The target is a putative nickel-responsive regulator.

Target sequence: MLKRFSISMDDRLLKKFDDFVKKRNYNSRSHAIRDLIRNAIIETEIKEGNKDIFGTITLVYDHEAKGISGKITHLQHGYLSEIRAAIHVHVDKKNCLETLIVHGKANIIKEIAERLEGIKGVKHVKFVMTKPEV

Starting binder, a nanobody (numbered sequentially, not by an antibody scheme): QVQLQESGGGLVQPGGSLRLSCAASGLTISDYMKSWYRQAPGKERELVATTRPEDDKAQYADSVKGRFTISRDNAKNTVSLQMNSLKPEDTAVYYCNLFSFERKDTEDYWGQGTQVTVSS

The two are predicted to dock like this:
Amino acid sequence: MLKRFSISMDDRLLKKFDDFVKKRNYNSRSHAIRDLIRNAIIETEIKEGNKDIFGTITLVYDHEAKGISGKITHLQHGYLSEIRAAIHVHVDKKNCLETLIVHGKANIIKEIAERLEGIKGVKHVKFVMTKPEV
Amino acid sequence: QVQLQESGGGLVQPGGSLRLSCAASGLTISDYMKSWYRQAPGKERELVATTRPEDDKAQYADSVKGRFTISRDNAKNTVSLQMNSLKPEDTAVYYCNLFSFERKDTEDYWGQGTQVTVSS
Repeated sequence: MLKRFSISMDDRLLKKFDDFVKKRNYNSRSHAIRDLIRNAIIETEIKEGNKDIFGTITLVYDHEAKGISGKITHLQHGYLSEIRAAIHVHVDKKNCLETLIVHGKANIIKEIAERLEGIKGVKHVKFVMTKPEV
Repeated sequence: QVQLQESGGGLVQPGGSLRLSCAASGLTISDYMKSWYRQAPGKERELVATTRPEDDKAQYADSVKGRFTISRDNAKNTVSLQMNSLKPEDTAVYYCNLFSFERKDTEDYWGQGTQVTVSS
């Protein structure tokens, strides 16, 4: 159910905001404000680390690096409750692309990504966090 | 020099209990992922329990859930495994493991193992 509230705003700021709404292809002022608020809340929750979030962790690694598969598996044993799915693909003879679907507290998801990035032979790690109810 | 000393293994009847202990020297366990693995004769080594440094949340193999509890004592620098309601299939050599992740080095330390035998 939508709730309504009102905002007072200086004319010059409102003009700049309306230009922003246009440039970003928002359907309305309300659409833009909701999106800005959503992004700010998500950023705060990632920074605080105590909120439950969904996301992906995507990594590229040298599958032939000494012990790398065992190290990745070892790490994942500590985070089984957060790692919901894993997909990996051989990109070429040496490189694997792997994506982990994750759900858990933001600080724990961040730790998983950072620990993966710290494993010798892991070349690149990206993670994306989001929430279903925003 | 890092050393892991396991203790507490032995012979026990089905339904009995044992508490395994792993004392670490040469490092501080608080920053490590702390695990117990086991290996029965002719089988591959398998994870039994693990606990992570961020929040001490534990993960267990399905075969031991509800019966085993992993814990740590940072002041004594020890990791423990409380094993209750032991079954003959729990017979194995149990290994303490400390694991850490670094981009240049991964630290992976194993104890010598302690035998647990469950038989009537």

Every structure and outcome here is a computed prediction, and none rests on a binding measurement.

Q: Round 1 changes the binder's M to I at position 33, E to S at 54 and T to V at 106. M33 rests on the target's H74 and L75, and T106 grazes its K71. E54 hydrogen-bonds to target Y79, lies against Y79, I108 and E111, and forms a salt bridge with R115. Does the trio bind better?

A: No, it is predicted to bind worse, so the starting design remains the incumbent, the best so far. The variant has no reliable modelled pose, and no single mutation can be blamed from this round.

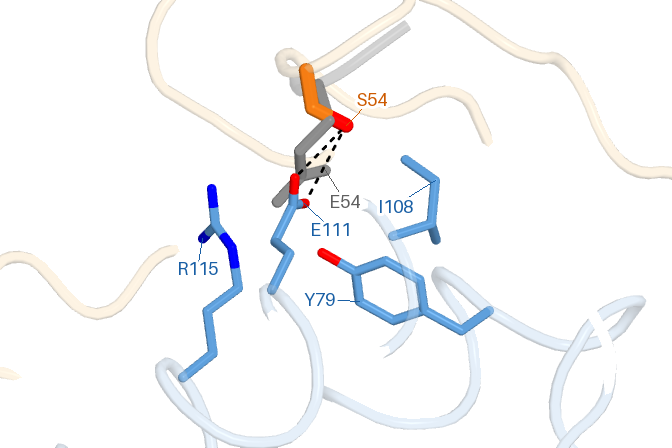
E to S at binder position 54 beside target Y79, I108, E111 and R115, with the old side chain gray, the new one orange and target residues blue. Here and below, any dashes link polar atoms that lie close in one sampled model; some don't hold up in repeat predictions, and the text doesn't count them.

Q: Binder T50 brushes the target's H77 and G78, Q59 lies on its G78 and hydrogen-bonds to its S81, and N97 hydrogen-bonds to its H74. If you tried T to H at position 50, Q to F at 59 and N to Y at 97, what would you anticipate?

A: A predicted decline, with no trustworthy placement on the target. Three new rings may crowd a surface that suited smaller polar side chains.

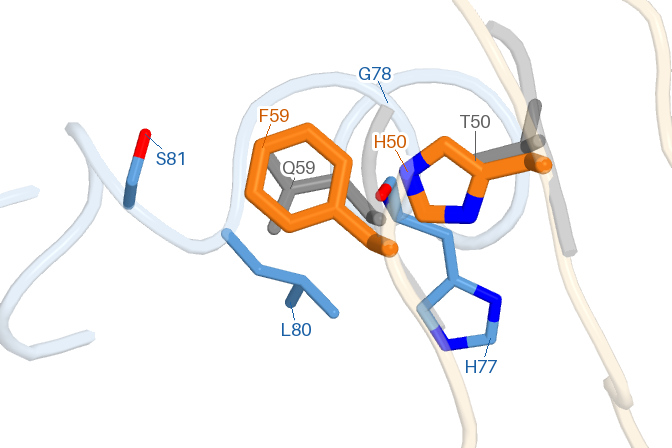
Q to F at binder position 59 and T to H at 50, with target H77, G78, L80 and S81.

Q: Suppose M to I at position 33 goes in alone, replacing the CDR1 side chain that lies on target H74 and L75. What happens to binding?

A: Predicted binding decreases, and the pose is uncertain. Both residues are hydrophobic, but flexible methionine may fit against this helix in a way that shorter, branched isoleucine cannot. This mutation could be enough to explain round 1.

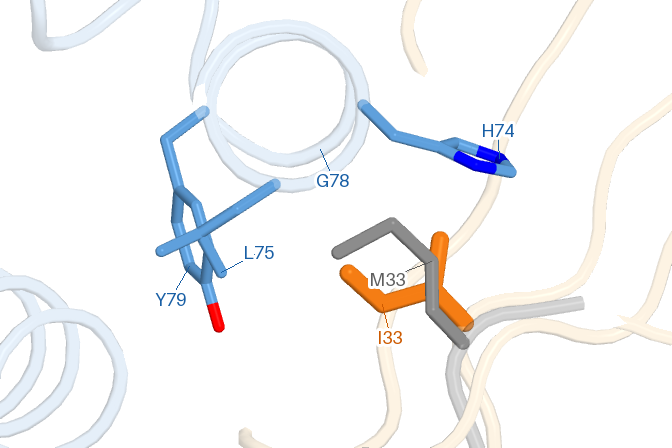
M to I at binder position 33, with target H74, L75, G78 and Y79.

Q: In CDR3, F101 sits against the target's L75, R115 and I119, R103 just reaches its E117 and G118, and T106 skims its K71. Do F to Y at position 101, R to Y at 103 and T to V at 106 improve binding?

A: No, the prediction is worse, without a dependable pose. A tyrosine hydroxyl might be unwelcome beside target L75 and I119, though the mutations are not separated.

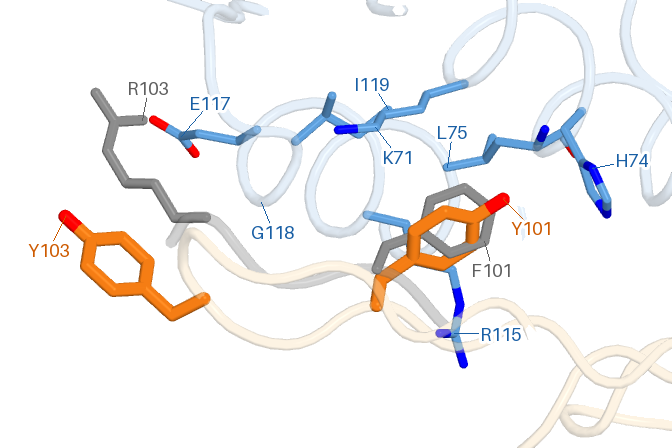
F to Y at binder position 101 and R to Y at 103, with target L75, R115, E117, G118 and I119.

Q: Binder E102 makes only glancing contact with target G118. What would you expect from E to F at position 102?

A: A decline in predicted binding. The complex cannot be modelled with confidence, and so faint an original contact does not explain why.

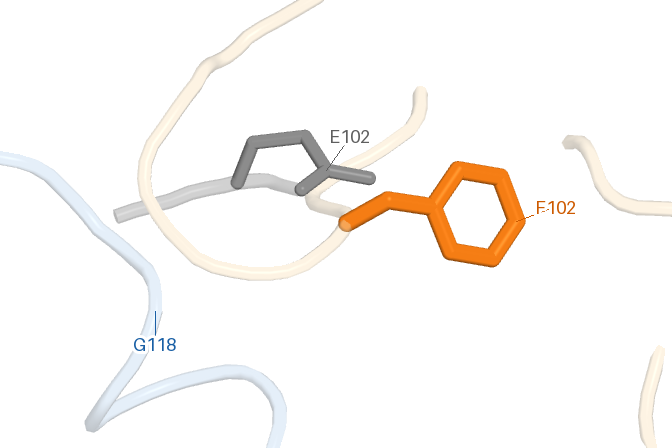
E to F at binder position 102 near target G118, with the variant laid onto the earlier design's pose.

Q: Say we introduce only E to S at position 54. This CDR2 glutamate contacts target Y79 and I108 and pairs with R115, while lying close to the like-charged E111. How does binding respond?

A: Predicted binding increases, and this variant becomes the incumbent. S54 gives up the old contacts and hydrogen-bonds to target E111. Elsewhere, binder Y37 settles against target H77, binder K57 gains a salt bridge with target E82, and binder Q59 bonds to the backbone of target L80. Replacing charge repulsion with a hydrogen bond probably outweighs the lost salt bridge. In round 1, the accompanying mutations hid this benefit.

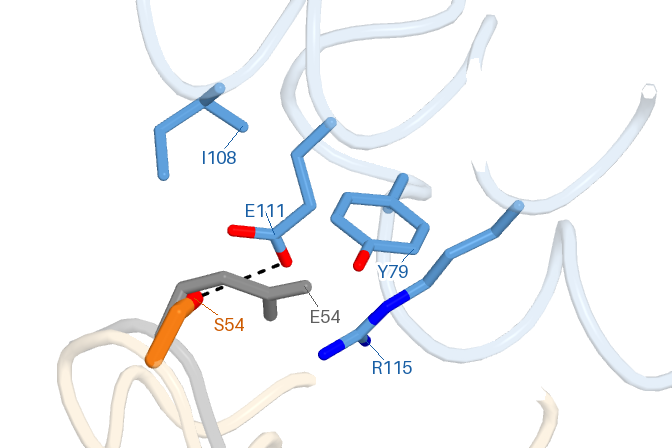
E to S at binder position 54, with target Y79, I108, E111 and R115.

Q: Binder K57 now hydrogen-bonds to target S81 and pairs with target E82. Does K to N at position 57 make the binder bind better?

A: No, it is expected to bind worse. N57 keeps no lasting contact with the target, probably because asparagine lacks both the reach and the charge that lysine offers this loop.

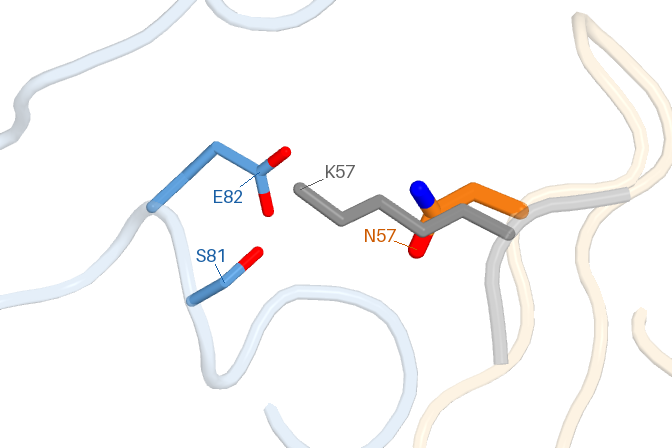
K to N at binder position 57, with target S81 and E82.

Q: In the binder's CDR3, D105 has no persistent target contact, T106 leans on target K71, and D108 brushes target H74. If you tried D to T at position 105, T to V at 106 and D to E at 108, what would you anticipate?

A: A steep predicted decline, with no credible pose. The old contacts are too sparse to explain it.

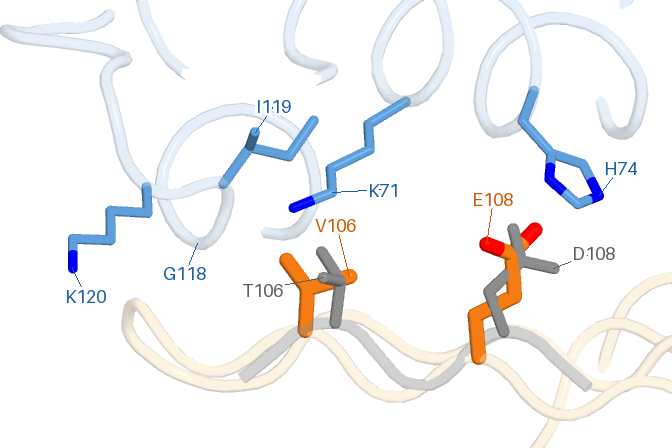
T to V at binder position 106 and D to E at 108, with target K71, H74, G118 and I119.

Q: Next come F to L at position 99, E to Y at 102 and D to R at 105. Binder F99 rests on target H74, while the other two make no regular contact. What happens to binding?

A: Predicted binding drops sharply, and the binder's placement is unresolved. Removing two negative charges and adding a positive one could unsettle CDR3 or disfavor it near the target's K71 and R115, but that is conjecture.

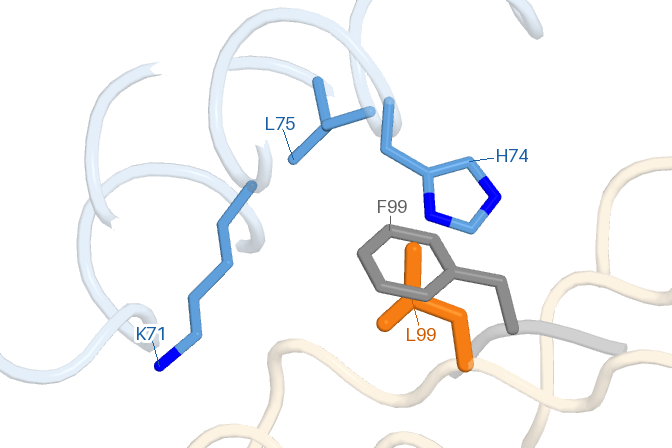
F to L at binder position 99, with target K71, H74 and L75.

Q: Binder S54 bonds to target E111, binder F101 covers target L75, R115 and I119, and binder D108 grazes target H74. Do S to L at position 54, F to Y at 101 and D to E at 108 help?

A: No, modelled binding is far worse, and no convincing complex emerges. Leucine cannot make serine's hydrogen bond, and the tyrosine at 101 may also contribute.

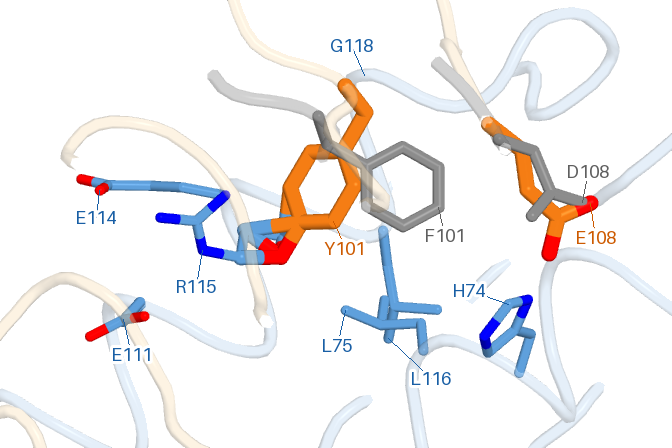
F to Y at binder position 101 and D to E at 108, with target H74, L75, E111 and R115.

Q: In CDR2, R52 bonds to the backbone of target G78, lies on Y79 and forms a salt bridge with E82. Binder T50 lightly touches target H77 and G78, and binder D55 skims target I108. What would you expect from T to I at position 50, R to I at 52 and D to Y at 55?

A: A large predicted decline, with the pose in doubt. Losing the arginine is a plausible cause, since isoleucine supplies neither its charge nor its hydrogen bond, but it is not tested alone.

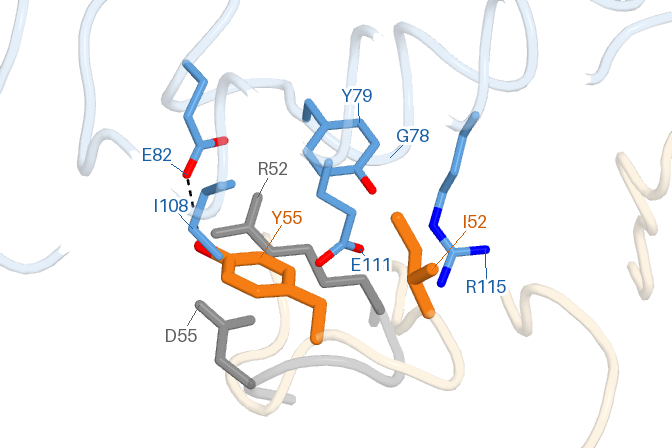
R to I at binder position 52 and D to Y at 55, with target G78, Y79, E82 and I108.

Q: Suppose we make T to S at position 50, E to I at 102 and T to E at 106. Binder T50 sits at the edge of target H77 and G78, E102 has no stable partner, and T106 rests on target K71. Where does binding go?

A: Predicted binding falls a long way, leaving no reliable pose. A glutamate near target K71 might look attractive, but it does not rescue this combination, and the contacts leave the cause open.

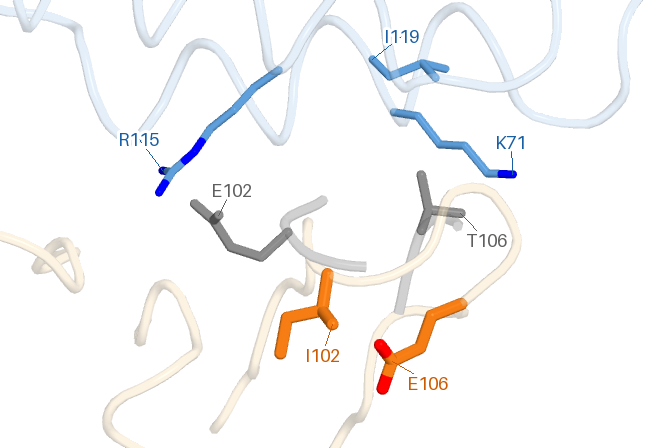
T to E at binder position 106 and E to I at 102, laid onto the earlier design's pose, with target K71, R115 and I119.

Q: Binder F99 lies against target H74. Does F to L at position 99, on its own, improve binding?

A: No, predicted binding stays about the same, and the incumbent is kept. L99 touches both H74 and L75 on the target. Binder M33 gains contact with target G78, and binder T106 forms hydrogen bonds with target K71 and G118, but binder Y37 and N97 lose theirs to target H74. Gains and losses appear to cancel. Leucine alone therefore does not account for round 9.

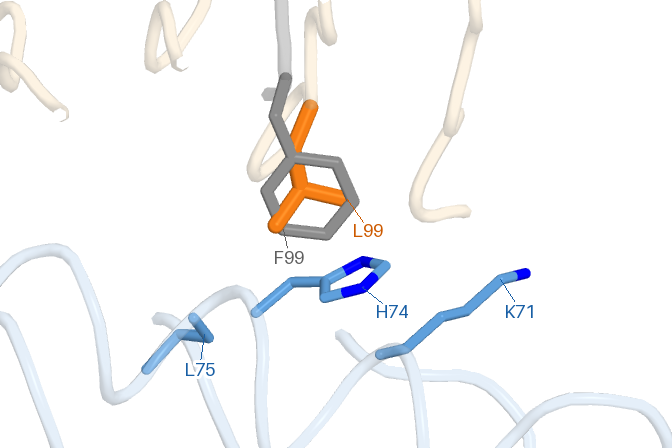
F to L at binder position 99, with target K71, H74 and L75.

Q: Binder Q59 stretches along target G78, Y79 and L80, hydrogen-bonding to the backbone of L80 and S81 and to the S81 side chain. If you tried Q to S at position 59, what would you anticipate?

A: A predicted decline. S59 retains only a contact with target L80. Serine is polar but probably too short to stand in for an amide that can both donate and accept hydrogen bonds along this loop.

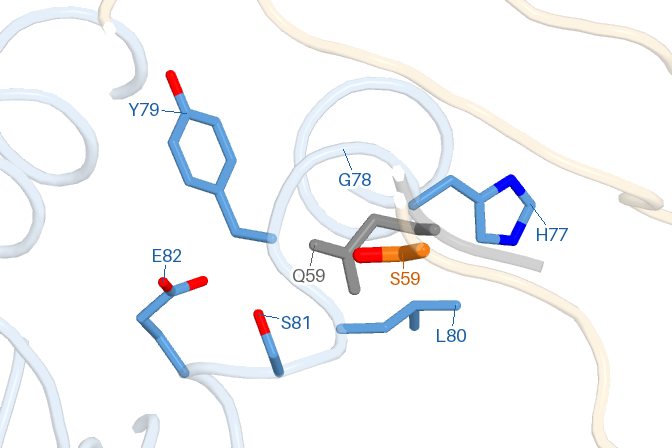
Q to S at binder position 59, with target G78, Y79, L80 and S81.

Q: Now take F to W at position 101, E to W at 102 and T to S at 106. Binder F101 meets target L75, R115 and I119, E102 holds no steady contact, and T106 touches target K71. What happens to binding?

A: Predicted binding decreases greatly, and no pose can be trusted. Two adjacent tryptophans may be too bulky here, although the serine's part is unknown.

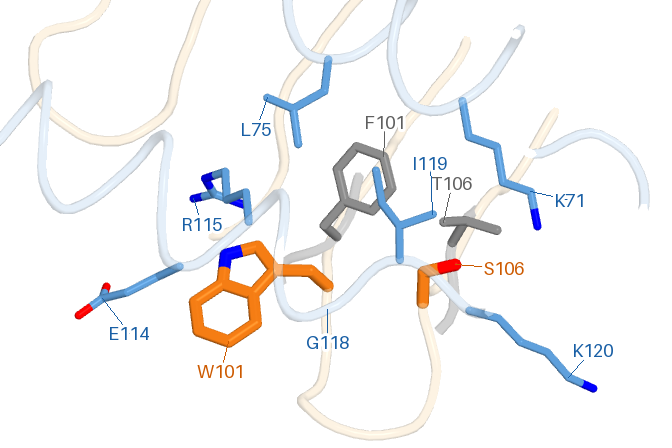
F to W at binder position 101 and T to S at 106, with target L75, R115, G118 and I119.

Q: Binder F99 lies on target H74, binder T106 lies on target K71, and binder D108 only just reaches H74. Do F to L at position 99, T to V at 106 and D to E at 108 together make the binder bind better?

A: Yes, predicted binding goes up, and all three join the incumbent. L99 rests on target L75. V106 nestles against target G118 and I119, its backbone bonding to K71 and G118. The longer E108 lies along target K71 and H74 and hydrogen-bonds to H74.

Binder M33 also gains contact with target G78, binder W110 meets target H74, and the backbone of binder F101 bonds to target R115. Binder Y37 and N97 lose their bonds to target H74, and binder Q59 loses its bond to target L80.

CDR3 seems to fit more closely, but the credit belongs to the set. The same mutations at 106 and 108 fared far worse in round 8, where F99 stayed and D105 was replaced, so their setting evidently matters.

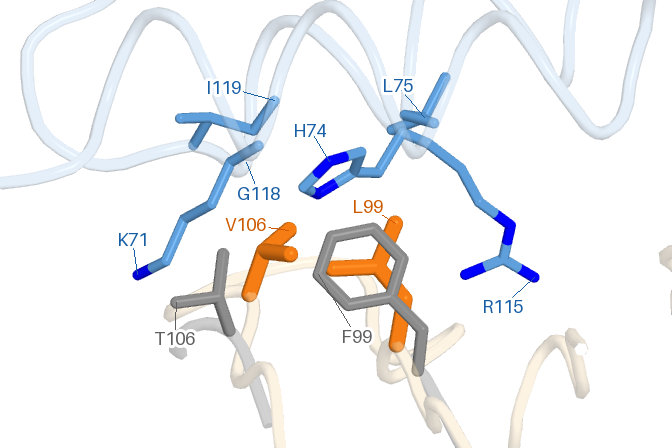
T to V at binder position 106 and F to L at 99, with target K71, H74, L75, G118 and I119.

Q: Binder A58, in CDR2, has no consistent contact with the target. What would you expect from A to L at position 58?

A: A predicted improvement, making this the new incumbent. L58 makes no steady target contact either. Its neighbor Q59 trades side-by-side contact with target G78 for hydrogen bonds to the backbone of G78 and L80, while binder K57 loses its salt bridge with target E82. The effect is presumably indirect, perhaps a small shift of the binder's strand, and it suggests that this salt bridge is dispensable here.

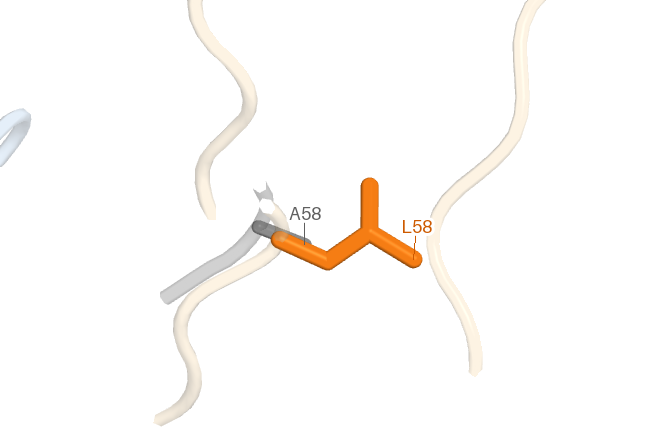
A to L at binder position 58, with no target residue close enough to be drawn.

The best design overall carries E to S at position 54, A to L at 58, F to L at 99, T to V at 106 and D to E at 108. It is predicted to bind far better than the start, with moderate confidence in its modelled interface.

Final binder sequence: QVQLQESGGGLVQPGGSLRLSCAASGLTISDYMKSWYRQAPGKERELVATTRPSDDKLQYADSVKGRFTISRDNAKNTVSLQMNSLKPEDTAVYYCNLLSFERKDVEEYWGQGTQVTVSS

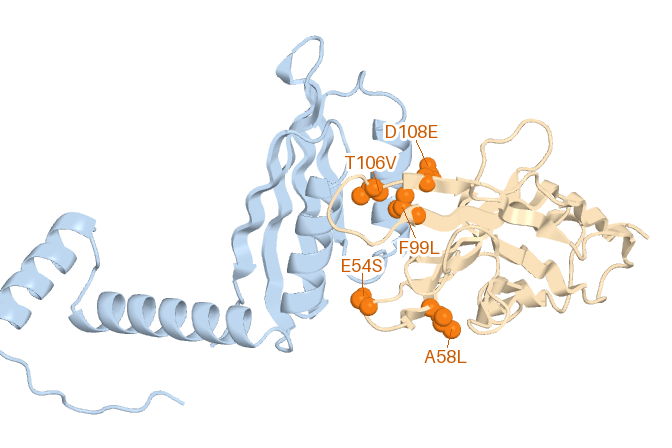
The whole final complex, with the target pale blue, the binder pale orange and the side chains that differ from the start as orange spheres.

Along the target's helix from K71 to G78, the predictions favor a mostly hydrophobic or aromatic binder surface: M33 and L99 on target L75, and Y37, L47 and W110 around target H74 and H77. Binder E108 adds a hydrogen bond to H74. At the target's Y79 to E82 loop, they favor long polar side chains, with binder R52 pairing with E82 and binder Q59 bonding to the backbone.

Beside target E111, they favor a small, neutral hydrogen-bond donor, binder S54. Further along that helix, binder F101 lies on target E111 and R115, binder R103 pairs with target E114, and the backbone of binder D105 and V106 bonds to target G118, with the valine against I119.

The predictions argue against an acid at binder position 54, isoleucine at 33, phenylalanine at 102, and shortening K57 or Q59. Every variant that replaced binder T50, R52, F101 or D105 also fared worse, but only in combinations, so those warnings are less certain.